Lecture notes: an antibody Fv against a phage head decoration protein

The target is a head decoration protein from Desulfosarcina; the sequence shown may be only one domain of it. Proteins of this family typically attach to the outside of phage capsids.

Target sequence: MEVQDTEVVSQLIAGETHEMKPVTIASGAGELARGTVLGLVTASNQYNQHNPAGSDGTETARAILVGDVDATSEDVSALAYVLGKFRTSDLIWPGGITDTQKEAALLDLQDRGILVDTDWS

Starting binder, an antibody Fv with a heavy chain (HC) and a light chain (LC): VH: EVKLLESGPGLVQPSQTLSLTCTVSGFSLSTRSVSWVRQPPGKGLEWIAAIFGNGVKKYNSALKSRLSINRDTSKSQVFLKMNSLQTEDTAIYFCTRLMGNTEDGYWGPGTMVTVSS VL: DIQMTQSPPSLSASLGDKVTITCQASQDVYELLAWYQQKPGKAPRQLIRYVSNLDLGTPSRFSGSGSGRDFSFSISNVASEDIASYYCLQWFDLYTFGAGTKLEIK

Computed backbone of the complex, before any changes:
């Protein structure tokens, strides 16, 4: 694997890839697949798909969904990665995200200790 | 209320392409995932592919080079194509909702596909 | 990819017995494991999700346990309607069924 986008700033908190925490996925988030980039709704402390155009807190990428969930009709307890190392191609982005928005989200994730490498050489 | 129904060719020849359709009702393909699972006669279950409500596609790694999953949400149909068929692809093919955090009570009855000269 | 090693491949039991089936994952799948029943000639049916949570309509004589990589499924007081094949399923990364266990009643 090529090391392309590694930043020094997150090394102290980017430790092991097994750092997961329980989260609540908000009702109405629908079916989300493993690897979905998540944001936090600041008013409720519930997670939803990252929404770069949002204003409820989900516009900041914060975590990565561990397993597939169906949060269509109710809040769902799930696991999310809050630290670790990931490939860009393994992440699932919201529809219509631009390259600029994706780059901003990757920086937000790196600031939290979620390191993302490119799978391209 | 939720229903899934497979349809397919029944008998196909080796090297041909399998085309299967899953027609669903009682839910929207734009919000719910559908998987394909196959079972060779007398053998176990093998997950093949899934398509999620947001269009994310997943494939069994051993079969991925031969598989394509697609859908038409307006017609409530999910499609599976499998290229380069061999006799080992003979199986009952099911469409189903495999979602681990909710009750899974929704499988189609399956459609038999026989790959034979 | 995650491999699921299920054993035994078959069981023969008397009515009223307790039987246990095991699955071992090639890596940690946490709690993302389910158990399926397939009666002869029928589509499969999920019995248990999240290792131990009984689905609606699953009799209480069915149980699941385990964590991480090692999981067990048990039927207490085996009944004639329990004649079926049983499969574990992991859904942590993609979907992998175990090879199955055929239960027969003698």
């Amino acid at each position: 694997m090529e090391v392309q986008d590694t930043e020094v700033v997150s090394q102290l908190i980017a430790g092991e890839t097994h750092e997961m925490k329980p989260v609540t996925i908000a009702s109405g988030a629908g079916e989300l697949a493993r690897g979905t980039v998540l944001g936090l709704v600041t008013a409720s402390n519930q997670y939803n798909q990252h929404n770069p155009a949002g204003s409820d807190g989900t516009e900041t990428a914060r975590a990565i969904l561990v397993g597939d969930v169906d949060a269509t009709s109710e809040d769902v307890s799930a696991l999310a990665y809050v630290l670790g190392k990931f490939r860009t191609s393994d992440l699932i982005w919201p529809g219509g995200i631009t390259d600029t928005q994706k780059e901003a989200a990757l920086l937000d994730l790196q600031d939290r200790g979620i390191l993302v490498d490119t799978d391209w050489s | 209320e939720v229903k899934l129904l497979e349809s397919g060719p029944g008998l196909v020849q080796p090297s041909q392409t399998l085309s299967l359709t899953c027609t669903v009702s009682g839910f929207s393909l734009s919000t719910r995932s559908v998987s394909w699972v196959r079972q060779p006669p007398g053998k176990g279950l093998e997950w093949i592919a899934a398509i999620f409500g947001n269009g994310v596609k997943k494939y069994n790694s051993a079969l991925k080079s031969r598989l394509s999953i697609n859908r038409d949400t307006s017609k409530s149909q999910v499609f599976l194509k499998m290229n380069s068929l061999q006799t080992e692809d003979t199986a009952i093919y099911f469409c189903t909702r495999l979602m681990g955090n909710t009750e899974d009570g929704y499988w189609g009855p399956g459609t038999m596909v026989t790959v034979s000269s | 990819d995650i491999q699921m090693t299920q054993s035994p491949p078959s069981l023969s039991a008397s009515l009223g017995d307790k039987v246990t089936i095991t699955c071992q994952a090639s890596q940690d799948v946490y709690e993302l494991l389910a158990w399926y029943q397939q009666k002869p000639g029928k589509a499969p049916r999920q019995l248990i999700r999240y290792v131990s949570n009984l689905d609606l309509g699953t009799p209480s004589r069915f149980s699941g346990s385990g964590s991480g990589r090692d999981f067990s499924f048990s039927i207490s007081n085996v009944a004639s309607e329990d004649i079926a094949s049983y499969y574990c399923l992991q859904w942590f990364d993609l979907y992998t069924f175990g090879a199955g266990t055929k239960l027969e009643i003698k």

Residues are numbered sequentially along each chain shown. Every structure and every outcome below was computed; no laboratory affinity measurement stands behind any of them.

The starting site on the target mixes charge and grease. Glu31, Asp68 and Asp70 lie in loops and form an acidic patch, with Arg34 nearby as a basic neighbor. Met20 and Val76, in strands, and Val66, Val69 and Ile92, in loops, offer nonpolar surface. In the model, the heavy chain covers most of the acidic patch, while LC Phe92 and LC Asp93 hold target Arg34. Each design below was compared with the running best, which at first is the starting binder.

Design 1. The change was HC Lys58 to Glu, in CDR-H2. It was predicted to weaken binding, so the starting binder stayed the running best. Lys58 had formed a salt bridge with target Asp68. With Glu there, the model gave no dependable placement for the side chain. A likely reason is charge: Glu and Asp68 are both negative.

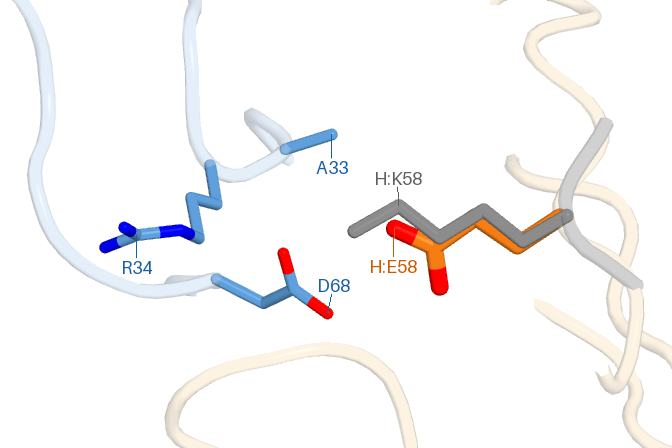
HC Lys58 to Glu beside target Ala33, Arg34 and Asp68, with the old side chain gray, the new one orange and the target blue, the variant laid onto the earlier design's pose. In every panel, a dashed line is a polar contact in that particular model; the discussion ignores those that don't recur across predictions.

Design 2. The same position was changed again, HC Lys58 to Phe. This design scored far below the running best, which was kept. The salt bridge to target Asp68 was again at stake, and the position of Phe58 could not be modelled with confidence. Phe is nonpolar and carries no charge to pair with Asp68, which may explain the loss.

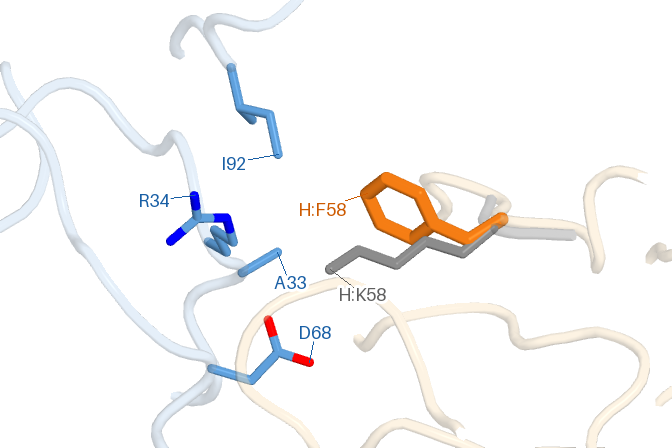
HC Lys58 to Phe near target Ala33, Arg34, Asp68 and Ile92, the variant laid onto the earlier design's pose.

Design 3. Two changes came together: HC Arg32 to Lys in CDR-H1 and LC Tyr30 to His in CDR-L1. The pair was predicted to strengthen binding and became the running best. Arg32 had touched target Glu31, Asp70 and Thr72 and paired with Asp70. Lys32 kept that salt bridge and added a hydrogen bond to Thr72. LC His30 still lay against target Met20 and now reached Leu79 too. Both sets of contacts look favorable, but the design cannot say which change mattered.

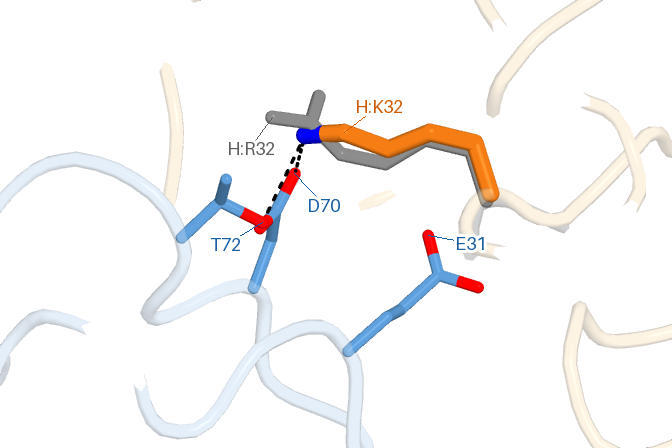
HC Arg32 to Lys by target Glu31, Asp70 and Thr72, with the old binder laid onto the new pose.

Design 4. HC Ser33 became Tyr in CDR-H1, and LC Leu32 became Phe in CDR-L1. Predicted binding weakened greatly, and the running best was unchanged. Ser33 had bonded to target Glu31 through both its backbone and its side chain, whereas Leu32 had only grazed Val66 and Gly67. Neither new residue was placed reliably. Tyr is much bulkier than Ser and may not have fitted, though the share of each change is unknown.

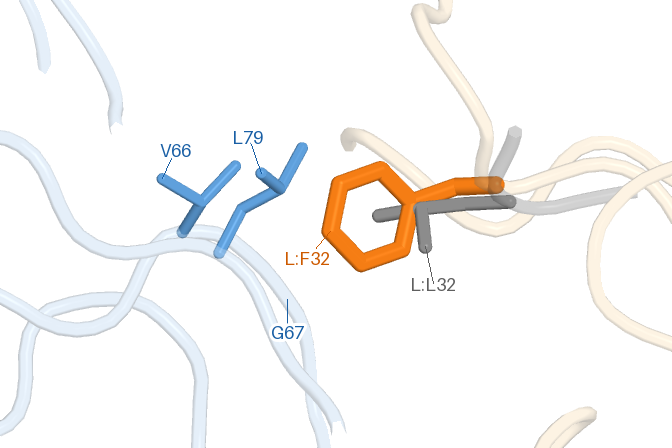
LC Leu32 to Phe near target Val66, Gly67 and Leu79.

Design 5. HC Lys58 was changed to Arg in CDR-H2, together with HC Asp104 to Arg in CDR-H3. The design scored above the running best and replaced it. Arg58 kept the salt bridge with target Asp68, and its side chain also hydrogen-bonded to the backbone of Arg34. Asp104 had sat near target Asp70, negative beside negative; Arg104 made no steady contact. Relief of that repulsion may have helped, as may the new bond at 58, but the two were not separated.

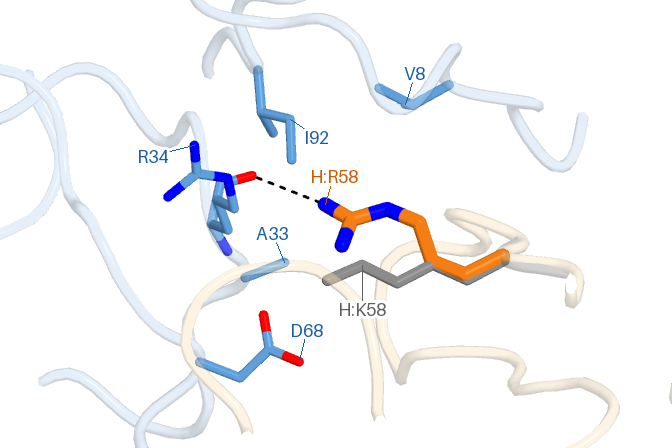
HC Lys58 to Arg among target Val8, Ala33, Arg34, Asp68 and Ile92.

Design 6. The changes were HC Lys32 to Phe in CDR-H1 and LC Tyr50 to Ser in CDR-L2. This pair was predicted to weaken binding greatly and was not carried forward. Phe32 still covered target Glu31, Asp70 and Thr72, but without a charge it could not keep the salt bridge to Asp70. Ser50 lost the side-chain hydrogen bond that Tyr50 had made to the backbone of target Ser77. The whole pose also shifted, and HC Arg97 lost its salt bridges with Glu31 and Asp70.

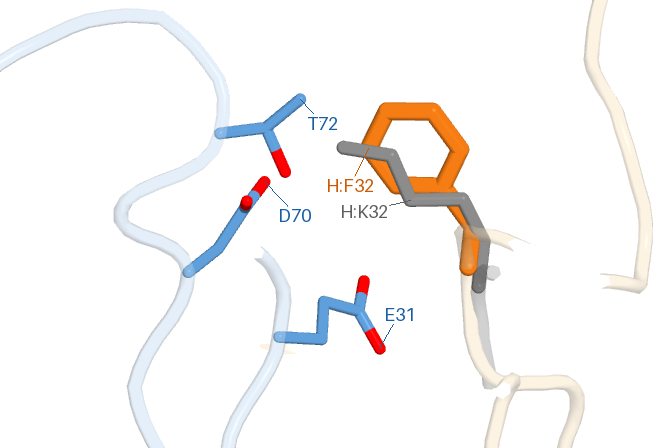
HC Lys32 to Phe with target Glu31, Asp70 and Thr72.

Design 7. Two CDR-H3 residues changed, HC Arg97 to Phe and HC Asn101 to Asp. The result scored far below the running best, which stood. Arg97 had paired with target Glu31 and Asp70. Asn101 had lain on Val69 and Val76, its side chain bonded to the backbone of Asp70. Neither replacement could be placed with confidence. One change removes a positive charge and the other adds a negative one, a poor match for an acidic patch, though their effects remain tangled.

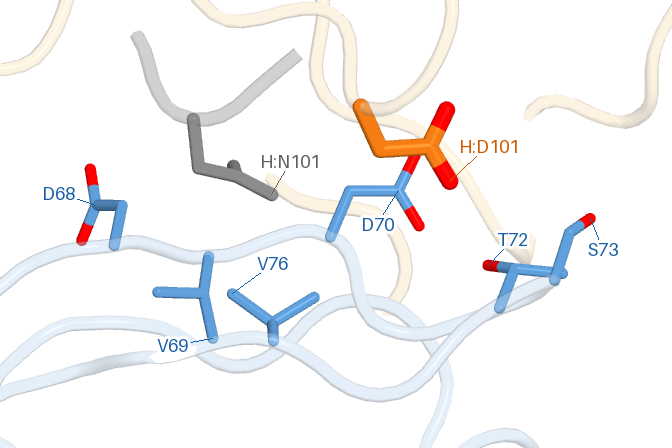
HC Asn101 to Asp near target Asp68, Val69, Asp70, Thr72, Ser73 and Val76, the variant laid onto the earlier design's pose.

Design 8. HC Arg58 to Asn in CDR-H2 was combined with HC Met99 to Arg in CDR-H3. Binding was predicted to be much weaker, and the running best held. Arg58 had served target Asp68 and the backbone of Arg34, while Met99 had rested on Glu31, Asp68, Val69 and Asp70. The model was unsure of both new side chains. Uncharged Asn cannot replace the salt bridge to Asp68. Why Arg99 did not compensate, beside so many acids, is not clear from the contacts.

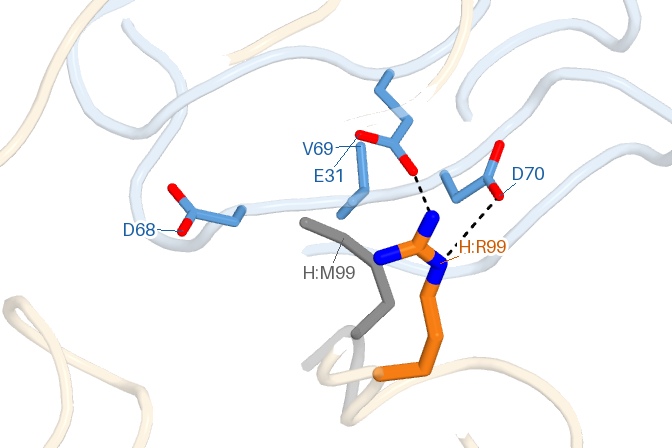
HC Met99 to Arg by target Glu31, Asp68, Val69 and Asp70.

Design 9. A single change was made, LC Tyr95 to Asp in CDR-L3. It scored below the running best and was set aside. Tyr95 had hydrogen-bonded to target Asp68; Asp95 instead placed a second negative charge near it, and repulsion is the likely cause. LC Tyr50 also lost its bond to the backbone of target Ser77.

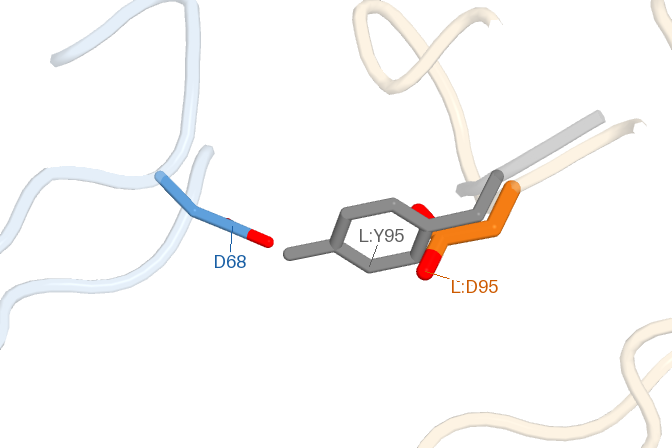
LC Tyr95 to Asp facing target Asp68.

Design 10. HC Ser33 became Arg in CDR-H1 and HC Ile51 became Phe in CDR-H2. The pair was predicted to weaken binding greatly, so nothing was carried forward. On paper Arg33 looked useful: it formed salt bridges with target Glu31 and Asp68 and kept the backbone bond to Glu31. Yet HC Arg97 lost its salt bridges with Glu31 and Asp70. The larger side chain at 33 may have displaced its neighbors. Ile51 had only grazed target Asp5, and Phe51 found no steady contact.

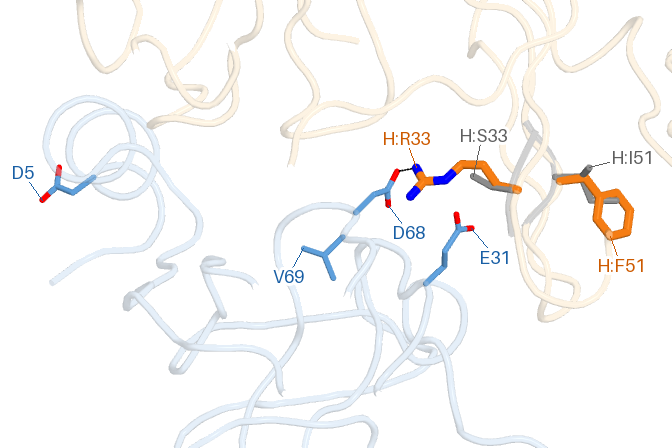
HC Ser33 to Arg and HC Ile51 to Phe, with target Asp5, Glu31, Asp68 and Val69.

Design 11. HC Phe52 to Met in CDR-H2 was joined to LC Tyr95 to Asp in CDR-L3. The design scored far below the running best, which remained. Met52 kept Phe52's contacts with target Ala33 and Asp68 and added Glu31. Asp95 made no steady contact, and HC Arg97 lost its salt bridge with Glu31. Asp95 had already weakened predicted binding by itself. The larger drop here hints that Met52 did not help, but its contacts do not show why.

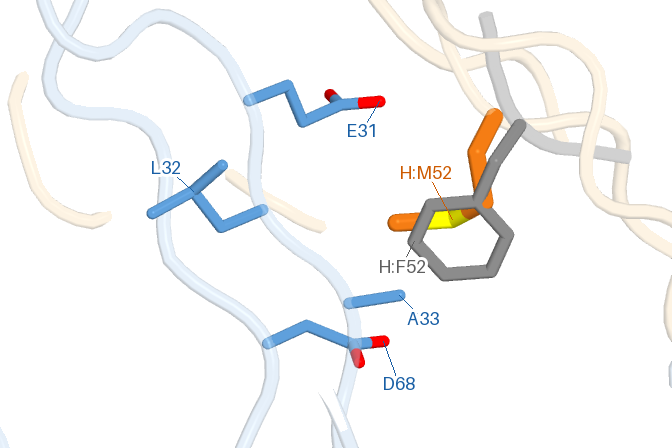
HC Phe52 to Met near target Glu31, Leu32, Ala33 and Asp68.

Design 12. One residue changed, LC Glu31 to Phe in CDR-L1. It was predicted to strengthen binding and became the running best. LC Glu31 had rested only on target Leu79; Phe31 reached Pro22, Ala78 and Leu79. Nearby, LC Leu32 gained contact with Leu79, LC Tyr50 with Ser77 and LC Trp91 with Gly67. A nonpolar aromatic ring probably suits this greasy surface better than a charged side chain.

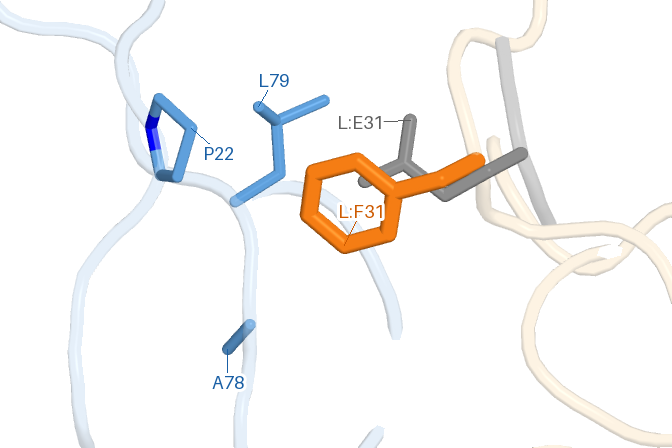
LC Glu31 to Phe against target Pro22, Ala78 and Leu79.

Design 13. HC Lys32 to Arg and LC His30 to Tyr were made together, restoring the starting residues at both positions. The pair was predicted to weaken binding, and the running best was kept. Arg32 still paired with target Asp70 and bonded to Thr72, and Tyr30 still touched Met20 and Leu79. The losses lay elsewhere: HC Arg97 gave up its salt bridges with Glu31 and Asp70, and HC Asn101 its contact with Val76. The direct contacts alone do not explain the result.

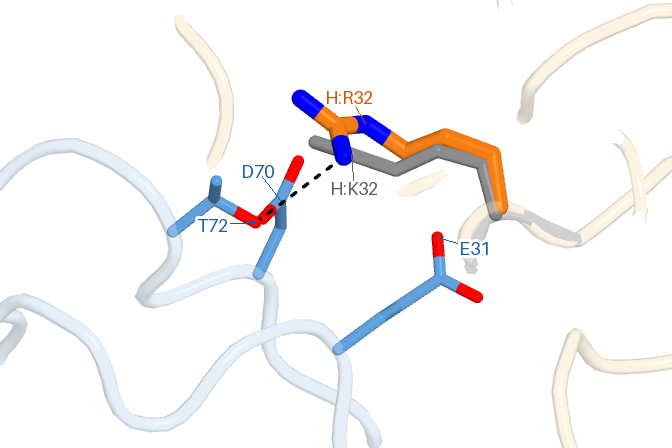
HC Lys32 to Arg by target Glu31, Asp70 and Thr72.

Design 14. HC Lys32 to Arg was paired this time with HC Arg58 to Glu. The outcome was a much weaker predicted binder, and the running best stayed in place. Arg58 had been bonding through its side chain to the backbone of target Arg34. Neither new residue was positioned dependably. Glu58 again set a negative charge near Asp68, a probable part of the problem.

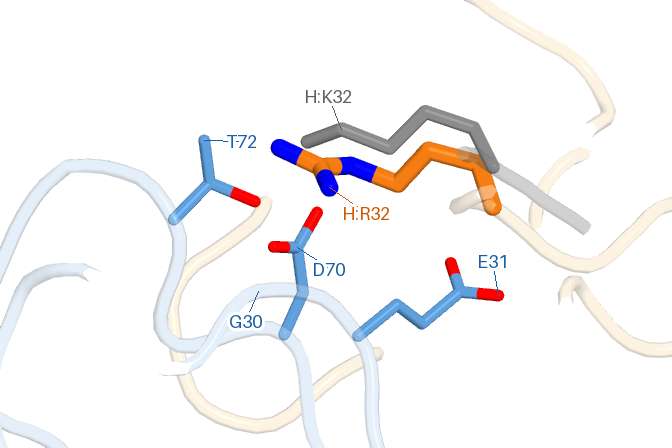
HC Lys32 to Arg near target Gly30, Glu31, Asp70 and Thr72, the variant laid onto the earlier design's pose.

Design 15. HC Met99 to Tyr in CDR-H3 accompanied LC Tyr95 to Leu in CDR-L3. Together they scored far below the running best, which was retained. Tyr99 gained a hydrogen bond to target Glu31 but lost contact with Asp68. Leu95, with no polar group to offer Asp68, made no steady contact. HC Arg97 lost both its salt bridges. New contacts, including a salt bridge from LC Arg49 to target Glu74, evidently did not compensate in the prediction.

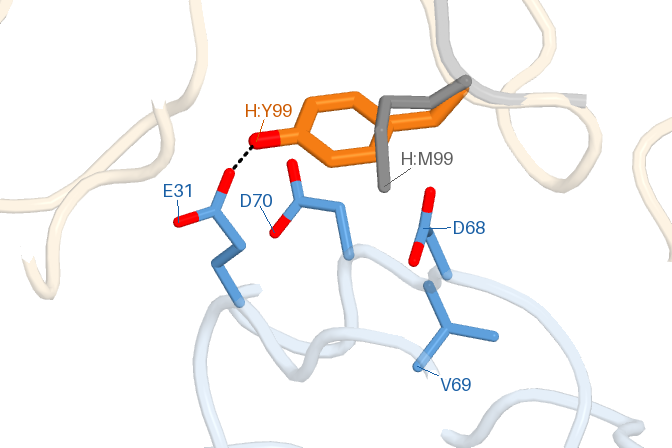
HC Met99 to Tyr with target Glu31, Asp68, Val69 and Asp70.

Design 16. The changes were HC Lys32 to Arg and HC Met99 to Ile. Predicted binding weakened, and the running best was not replaced. Ile99 touched the same four target residues as Met99. Arg32 kept its salt bridge with Asp70 but lost the hydrogen bond to Thr72, and HC Arg97 lost its pairing with Glu31. Those polar losses may account for the drop, but neither change was tested alone.

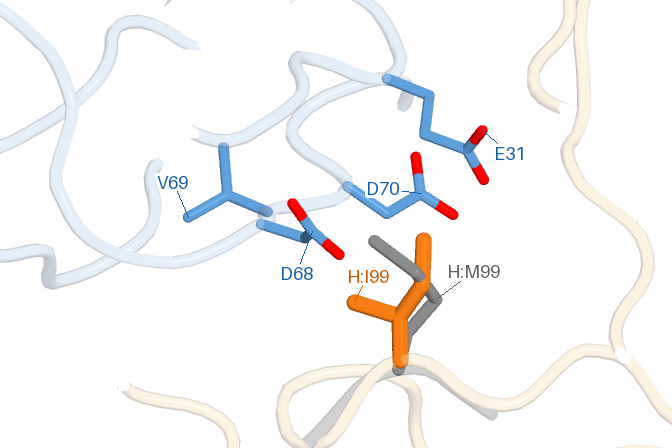
HC Met99 to Ile beside target Glu31, Asp68, Val69 and Asp70.

The overall best was therefore Design 12, predicted to bind far more strongly than the starting binder, with a confidently modelled interface. It carries HC Lys32, Arg58 and Arg104, and LC His30 and Phe31.

Final sequence: VH: EVKLLESGPGLVQPSQTLSLTCTVSGFSLSTKSVSWVRQPPGKGLEWIAAIFGNGVKRYNSALKSRLSINRDTSKSQVFLKMNSLQTEDTAIYFCTRLMGNTERGYWGPGTMVTVSS VL: DIQMTQSPPSLSASLGDKVTITCQASQDVHFLLAWYQQKPGKAPRQLIRYVSNLDLGTPSRFSGSGSGRDFSFSISNVASEDIASYYCLQWFDLYTFGAGTKLEIK

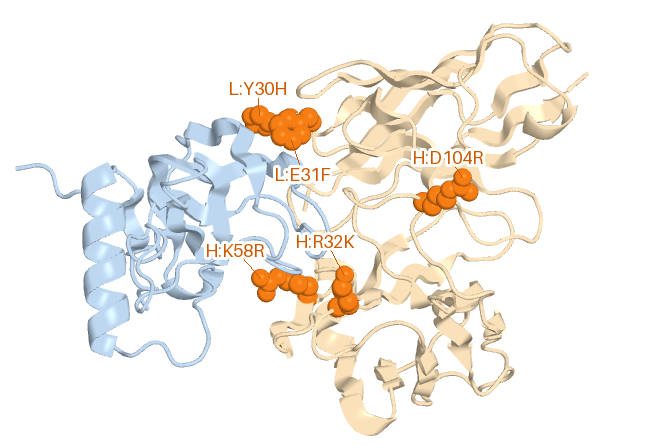
The whole final complex, target pale blue and binder pale orange, with the side chains that differ from the start as orange spheres.

What does this target want from a binder? The predictions favor positive charge over the acidic patch. At HC 58, Glu and Phe each weakened predicted binding alone; Arg rose, though alongside the change at 104. At HC 32, Lys is favored, but every test there came with a partner. HC Arg97 is best kept: its salt bridges with target Glu31 and Asp70 were missing from many of the weaker designs.

Small Ser suits HC 33, since Tyr and Arg both accompanied large drops. HC Met99, Asn101 and Phe52 are also better left alone, with the same caution about paired changes. Extra positive charge is no cure-all, as Arg at 33 and at 99 suggests.

On the light chain, the clearest lesson is a nonpolar aromatic at 31, against target Pro22, Ala78 and Leu79. Position 95 wants a side chain that can hydrogen-bond to Asp68, as Tyr does; Asp alone weakened predicted binding. LC Phe92 and Asp93 hold target Arg34 in the model but were never varied, so their importance is inferred only from contacts. Above all, avoid placing negative charge against Asp68 and Asp70.